A binder at this site had to cover a β-sheet face where nonpolar and aromatic side chains lay among charged ones, pairing the charges and exposed backbone groups while shielding the greasy surface from water. The target was a GNAT family N-acetyltransferase from Marinoscillum, and the binder was a nanobody. Every structure and effect described here was predicted, and none was measured.

Target sequence: MSFEPMHQNVEKSQFELNHKGHTALLLYKQNKGSKRIYLVHTEVPEAIQNEGVGQQLVKEALDFVVQNELKVVPLCPLVIAYLKRHPAYHGVIDESSKKDFVR

Starting nanobody: QVQLQESGGGLVQAGGSLRLSCAASGNTELLLAEGWYRQAPGKERELVASIAFNGLTNYADSVKGRFTISRDNAKNTVYLQMNSLKPEDTAVYYCAAALLRRGGGGYVTRGDFDYWGQGTQVTVSS

Predicted structure:
Amino acid sequence: MSFEPMHQNVEKSQFELNHKGHTALLLYKQNKGSKRIYLVHTEVPEAIQNEGVGQQLVKEALDFVVQNELKVVPLCPLVIAYLKRHPAYHGVIDESSKKDFVR
Amino acid sequence: QVQLQESGGGLVQAGGSLRLSCAASGNTELLLAEGWYRQAPGKERELVASIAFNGLTNYADSVKGRFTISRDNAKNTVYLQMNSLKPEDTAVYYCAAALLRRGGGGYVTRGDFDYWGQGTQVTVSS
């Protein structure tokens, strides 16, 4: 609610969230025709760190995964940590990664 | 497990052009980035150019404006177009690839290349 909505930059293969004139991003890779999306790397500018921007970006990216009936392969540490704290998303974790979330 | 095969090297006169190719096979779904390195006799291997899966490129200062890296995703092949070649460009050129992995940072800042081709000789005569 204090955040502008995330948008997808298809050209750069990244999700973006603008906040206070700065852009946080989550780089992804989805091969053509695949339902599998890799969430690769997150960058949150220092000026807006510790304001929940990274958490919000990950949440909206996972909501995108749910809405588009995709399966996520989490490679970014922030996404991995978020998924560990939010089991409701575990249904969209790609089968190849599910074993990492059962401990 | 990606295999890389270079081709296109050879002997060329200064001012000439060559196009190197690097075909990737195996588990190419995981490719993060590919690049070209070169090593002249008695020198350390140096990055020449790289291209990430999303198209972002980098070039060594010594080749900017003369070399162009590109990728044909349908063929899983990366090209290095080398124009205005100089004797100083003489080296063995290696194709390299980095794969996506857990805990990865930005591919530019954390991109140790995991897989290497056999190398192809480029010789530029004066």

Residues were numbered sequentially along each chain, not by an antibody scheme. All mutations were in the nanobody, and residues of the target are labelled as such. Each candidate was built from, and compared with, the parent sequence, meaning the best design up to that point.

## Candidate 1: position 103

The mutation was G to D at position 103 in CDR3, where glycine made a backbone-to-backbone hydrogen bond with target L75. Predicted binding was far weaker, and no reliable pose emerged. Aspartate may have crowded this target loop or disturbed a backbone shape that suited glycine.

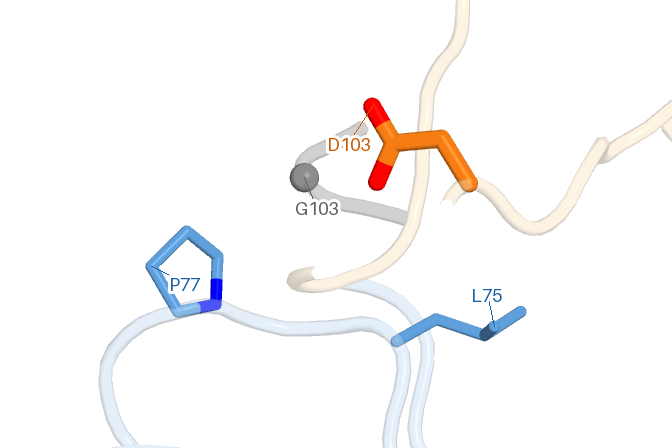
G to D at position 103, laid onto the parent pose near target L75 and P77, with the old side chain gray, the new one orange and target residues blue. The close-ups each come from a single predicted structure, whose polar contacts are dashed; the discussion ignores those that don't recur across predictions.

## Candidate 2: position 105

G to R at position 105 replaced a CDR3 glycine that grazed target H41. The candidate ranked higher and became the parent sequence. Arginine formed a hydrogen bond involving backbone with target H41, which may have outweighed the loss of nanobody N54's bond to the target K12 backbone.

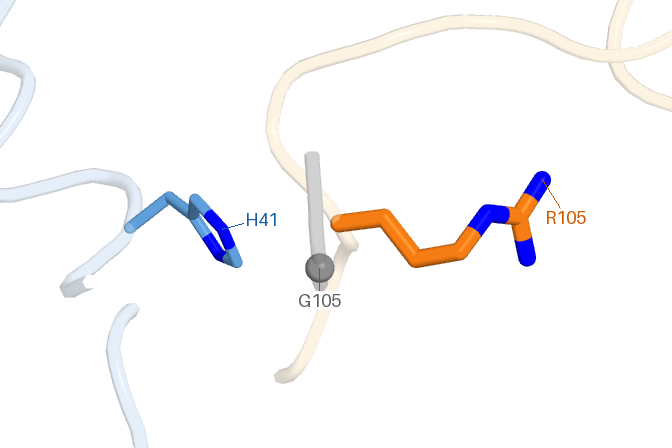
G to R at position 105, with target H41.

## Candidate 3: position 104

Next came G to L at position 104, where glycine lay at the fringe of target V40 and H41. The modelled interaction got weaker. Leucine only brushed the same residues, apparently adding bulk without useful packing in this background.

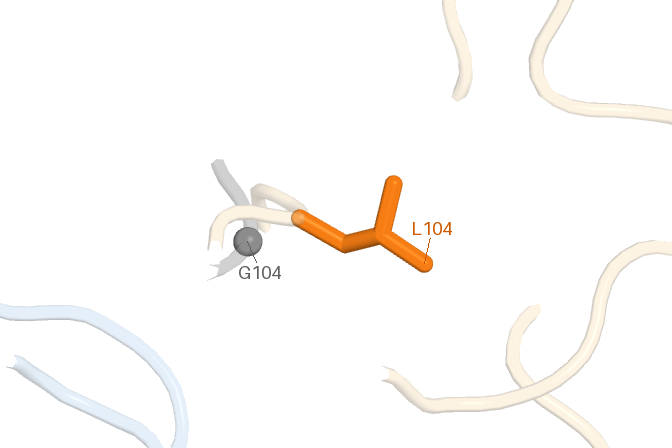
G to L at position 104, with no target residue near enough to draw.

## Candidate 4: position 54

N to T at position 54 altered a CDR2 residue that rested against target L27. It was predicted to be neutral and was not kept. Threonine scarcely reached target K12 and L27, suggesting that the asparagine's packing contributed little.

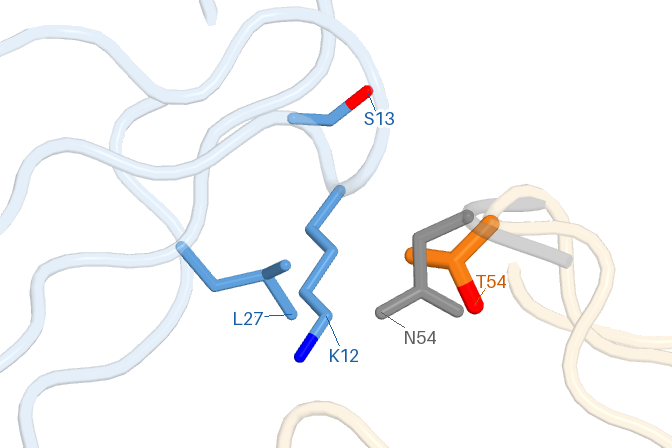
N to T at position 54, with target K12, S13 and L27.

## Candidate 5: positions 31 and 103

L to W at position 31 in CDR1 was paired with G to F at position 103. The old residues made backbone hydrogen bonds to target K29 and L75, respectively. The calculation strongly disfavored the pair and gave no dependable pose. Either large ring could have been too bulky.

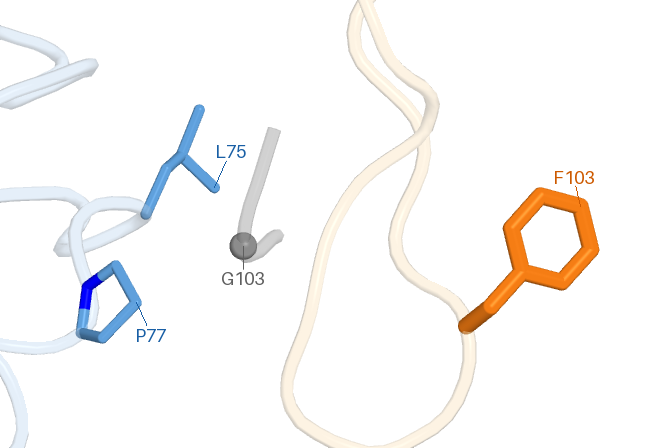
G to F at position 103, laid onto the parent pose near target L75 and P77.

## Candidate 6: position 103

G to M at position 103 again replaced the glycine bonded to the target L75 backbone. The candidate ranked far lower, with its placement uncertain. Since a flexible, uncharged side chain fared like aspartate, the likely problem was having a side chain here at all.

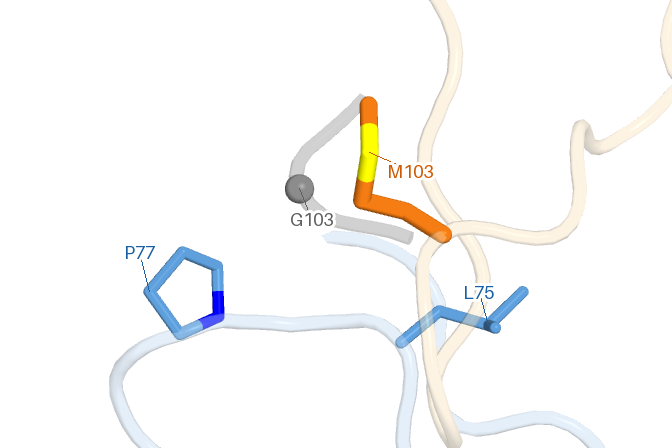
G to M at position 103, laid onto the parent pose near target L75 and P77.

## Candidate 7: positions 32 and 33

L to F at position 32 and A to G at position 33 changed CDR1 residues with no lasting target contact. Predicted binding was stronger, and both were carried forward. F32 lightly touched target L27 and V40, G33 stayed clear, and nanobody G104 gained a backbone hydrogen bond to target H41. The loops may have settled better, though neither mutation was tested alone.

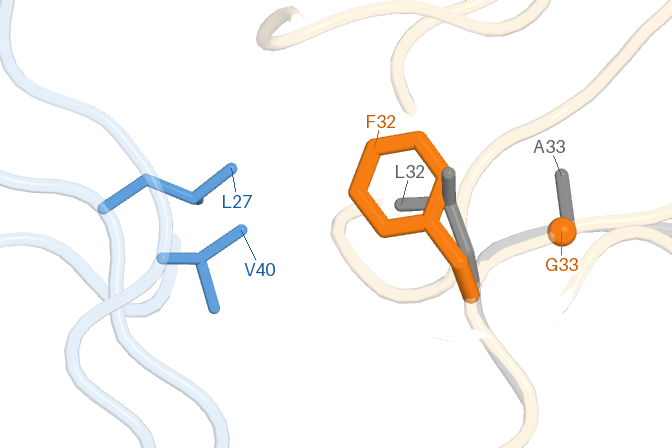
L to F at position 32 and A to G at position 33, with target L27 and V40.

## Candidate 8: positions 29 and 31

E to S at position 29 accompanied L to V at position 31. The glutamate had a salt bridge with target R36, hydrogen bonding and packing with target Y38, and backbone bonds to target K29 and N31; the leucine's backbone also bonded to target K29. The pair was predicted to be highly deleterious, and no trustworthy pose remained. Serine lacked glutamate's reach and charge, a plausible cause, although valine may have contributed.

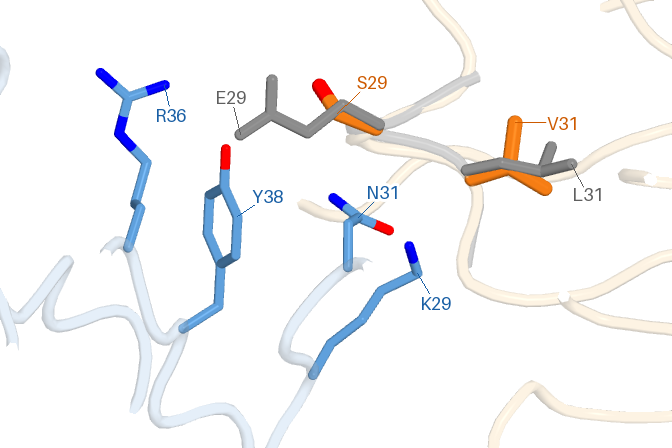
E to S at position 29 and L to V at position 31, with target K29, N31, R36 and Y38.

## Candidate 9: positions 102 and 104

The mutations were R to V at position 102 and G to S at position 104. Arginine lay against target I80 and paired with target D100, while glycine's backbone bonded to target H41. The modelled interaction got much weaker. V102 packed on target L75 instead, S104 merely skimmed target V40 and H41, and CDR1 lost backbone bonds to target K29 and N31. Losing the salt bridge was probably part of the cost.

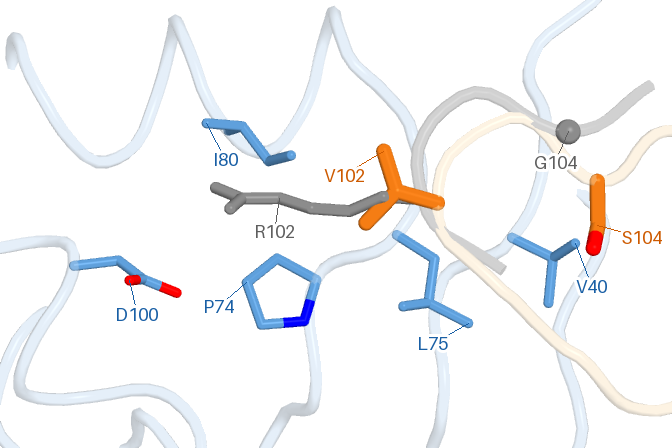
R to V at position 102 and G to S at position 104, with target V40, L75, I80 and D100.

## Candidate 10: positions 31 and 32

L to R at position 31 came with F to L at position 32. L31 had a backbone bond to target K29, and F32 grazed target L27 and V40. This candidate ranked far lower. R31 kept the bond, L32 lost contact, and nanobody E29 lost its bond to target N31, while nanobody N54 traded target L27 for K12. A positive charge near target K29 or the missing ring could have been responsible.

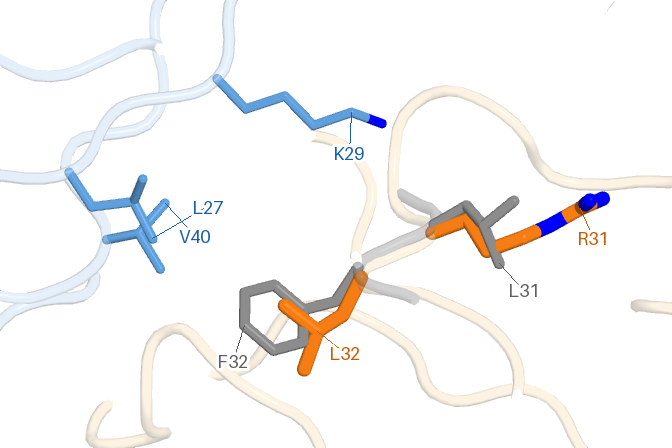
L to R at position 31 and F to L at position 32, with target L27, K29 and V40.

## Candidate 11: position 105

R to Q at position 105 replaced an arginine that by now only brushed target H41. Predicted binding was essentially unchanged, and arginine stayed. Glutamine made the same light contact, so positive charge seemed unnecessary here.

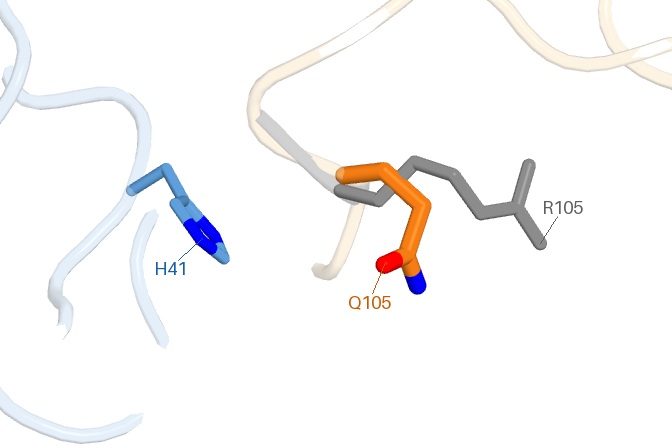
R to Q at position 105, with target H41.

## Candidate 12: positions 53 and 106

F to Y at position 53 was combined with G to S at position 106. Phenylalanine covered target L27, Y28 and K29, and glycine just reached target L27 and H41. The calculation disfavored the combination. Yet Y53 kept the packing and bonded to the target Y28 backbone, S106 packed against target H41, and nanobody G104 bonded to target L75. These added contacts did not explain the decline.

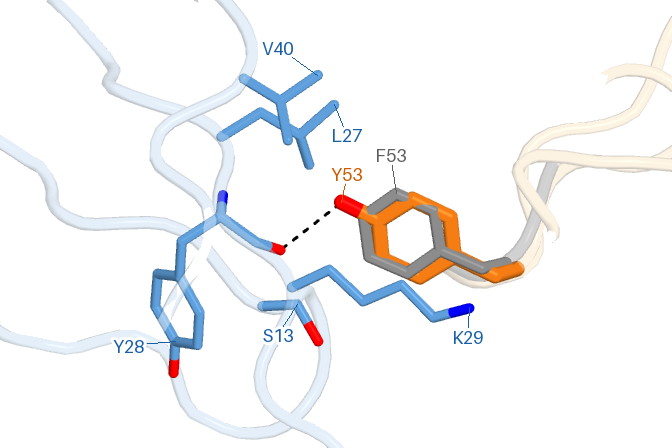
F to Y at position 53, with target L27, Y28 and K29.

## Candidate 13: positions 104 and 110

G to L at position 104 returned, alongside R to E at position 110. Glycine's backbone bonded to target H41, and arginine had no persistent target contact. The pair was predicted to be beneficial and entered the parent sequence. L104 kept the bond and packed on target V40, which nanobody L100 released. E110 remained out of contact, nanobody E29 gained packing on target N31, and nanobody G103 lost its bond to target L75. The contrast with candidate 3 could have reflected either E110 or the altered CDR1.

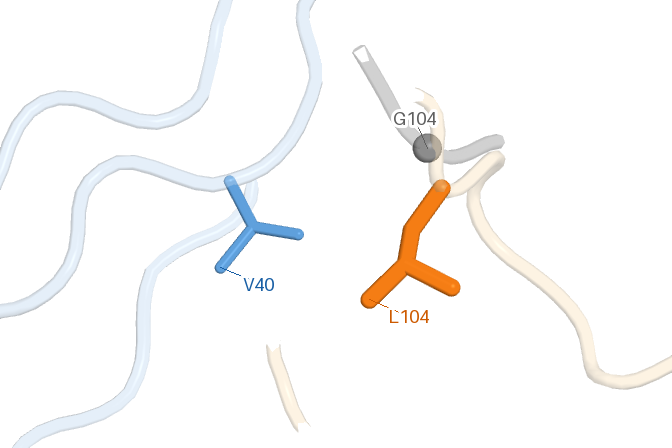
G to L at position 104, with target V40.

## Candidate 14: positions 101 and 104

R to S at position 101 joined L to I at position 104. Arginine skimmed target L75, while leucine engaged target V40 and H41. Predicted binding was much weaker. S101 still skimmed target L75, but I104 lost contact and nanobody R102 no longer packed on target L75 or I80. Isoleucine's branching close to the backbone may have shifted the loop, though serine could have too.

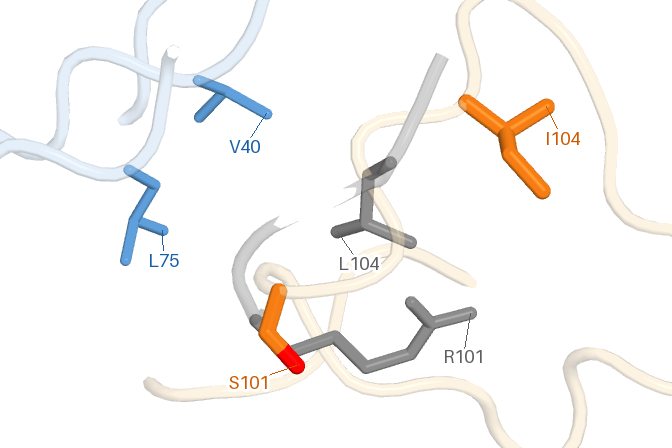
R to S at position 101 and L to I at position 104, with target V40 and L75.

## Candidate 15: positions 53 and 105

F to D at position 53 and R to S at position 105 removed the ring over target L27, Y28 and K29 and an arginine grazing target L27 and H41. The candidate was heavily disfavored by the calculation. D53 formed a salt bridge with target K29, S105 brushed target K12, and nanobody E29 lost several contacts. The new charge pair probably could not replace broad aromatic packing, although the mutations were not separated.

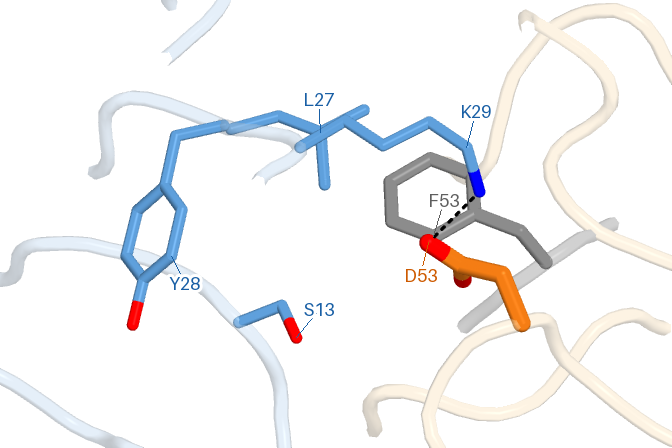
F to D at position 53, with target L27, Y28 and K29.

## Candidate 16: positions 30 and 100

L to I at position 30 was made with L to I at position 100. Both leucines leaned on target Y38, and L100 also on target L75. The modelled interaction weakened sharply. I100 added packing on target K29 and V40, but I30 barely reached target Y38 and nanobody L104 lost target V40. Side-chain shape seemingly mattered even with hydrophobicity preserved.

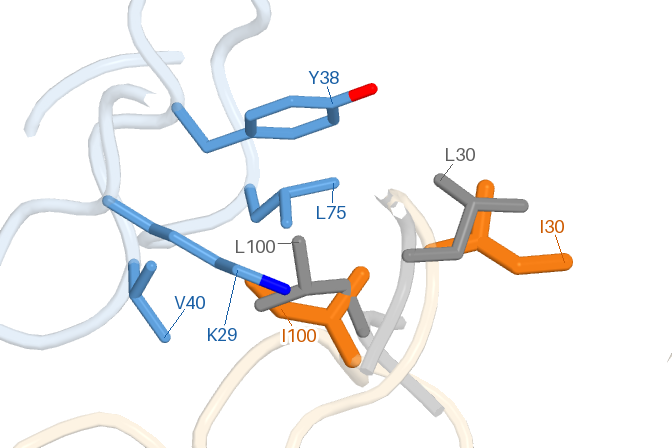
L to I at positions 30 and 100, with target K29, Y38, V40 and L75.

## Candidate 17: positions 52 and 114

A to I at position 52 in CDR2 and D to G at position 114 in CDR3 changed residues without steady target contact. The candidate ranked higher, and both mutations were kept. Neither new residue engaged the target, but nanobody N54 bonded to the target K12 backbone and R105 packed on target H41, while E29 lost its packing on target N31. Any benefit was presumably indirect, through loop positioning.

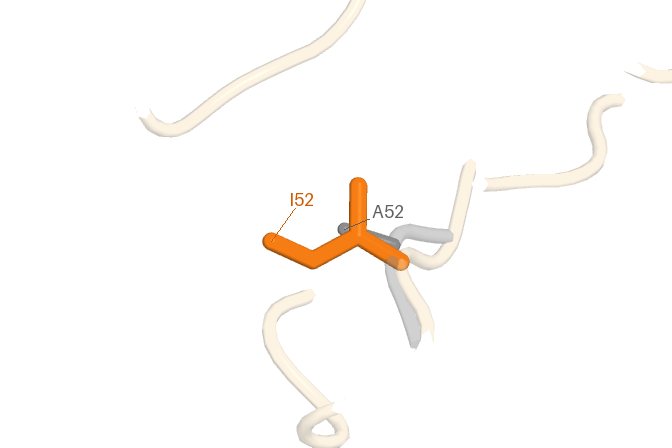
A to I at position 52, with no target residue near enough to draw.

## What the predictions favored

Candidate 17 was the best design overall, ranking far above the start with a confidently predicted interface. It carried F32, G33, I52, L104, R105, E110 and G114.

Final nanobody: QVQLQESGGGLVQAGGSLRLSCAASGNTELLFGEGWYRQAPGKERELVASIIFNGLTNYADSVKGRFTISRDNAKNTVYLQMNSLKPEDTAVYYCAAALLRRGLRGYVTEGDFGYWGQGTQVTVSS

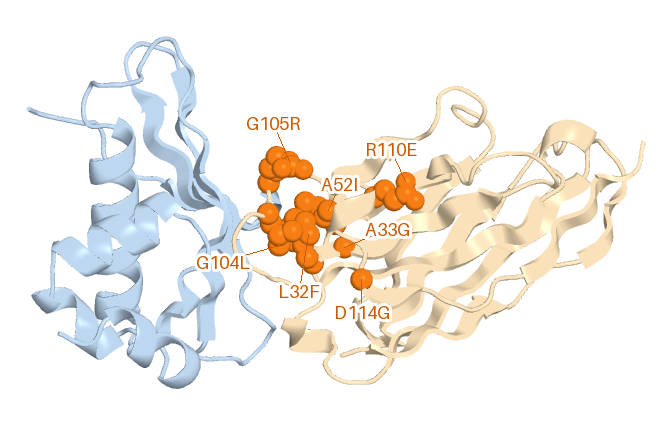
The final complex, with the target pale blue, the nanobody pale orange and side chains differing from the start as orange spheres.

The predictions favored a nanobody with complementary charges at either end of the site: E29 for target R36 and Y38, and R102 for target D100. Between them, they favored F53 over target L27, Y28 and K29, leucines at 30 and 100 against target Y38, and, in the later background, L104 on target V40. Backbone bonds to target K29 and H41 completed the fit. Most of these preferences came from paired mutations and remained inferences.

Position 103 was best left as glycine, whereas 54 tolerated threonine and 105 tolerated glutamine. The calculations argued against shortening the charged anchors, replacing L31, swapping interface leucines for isoleucine, or giving up aromatic packing for a salt bridge.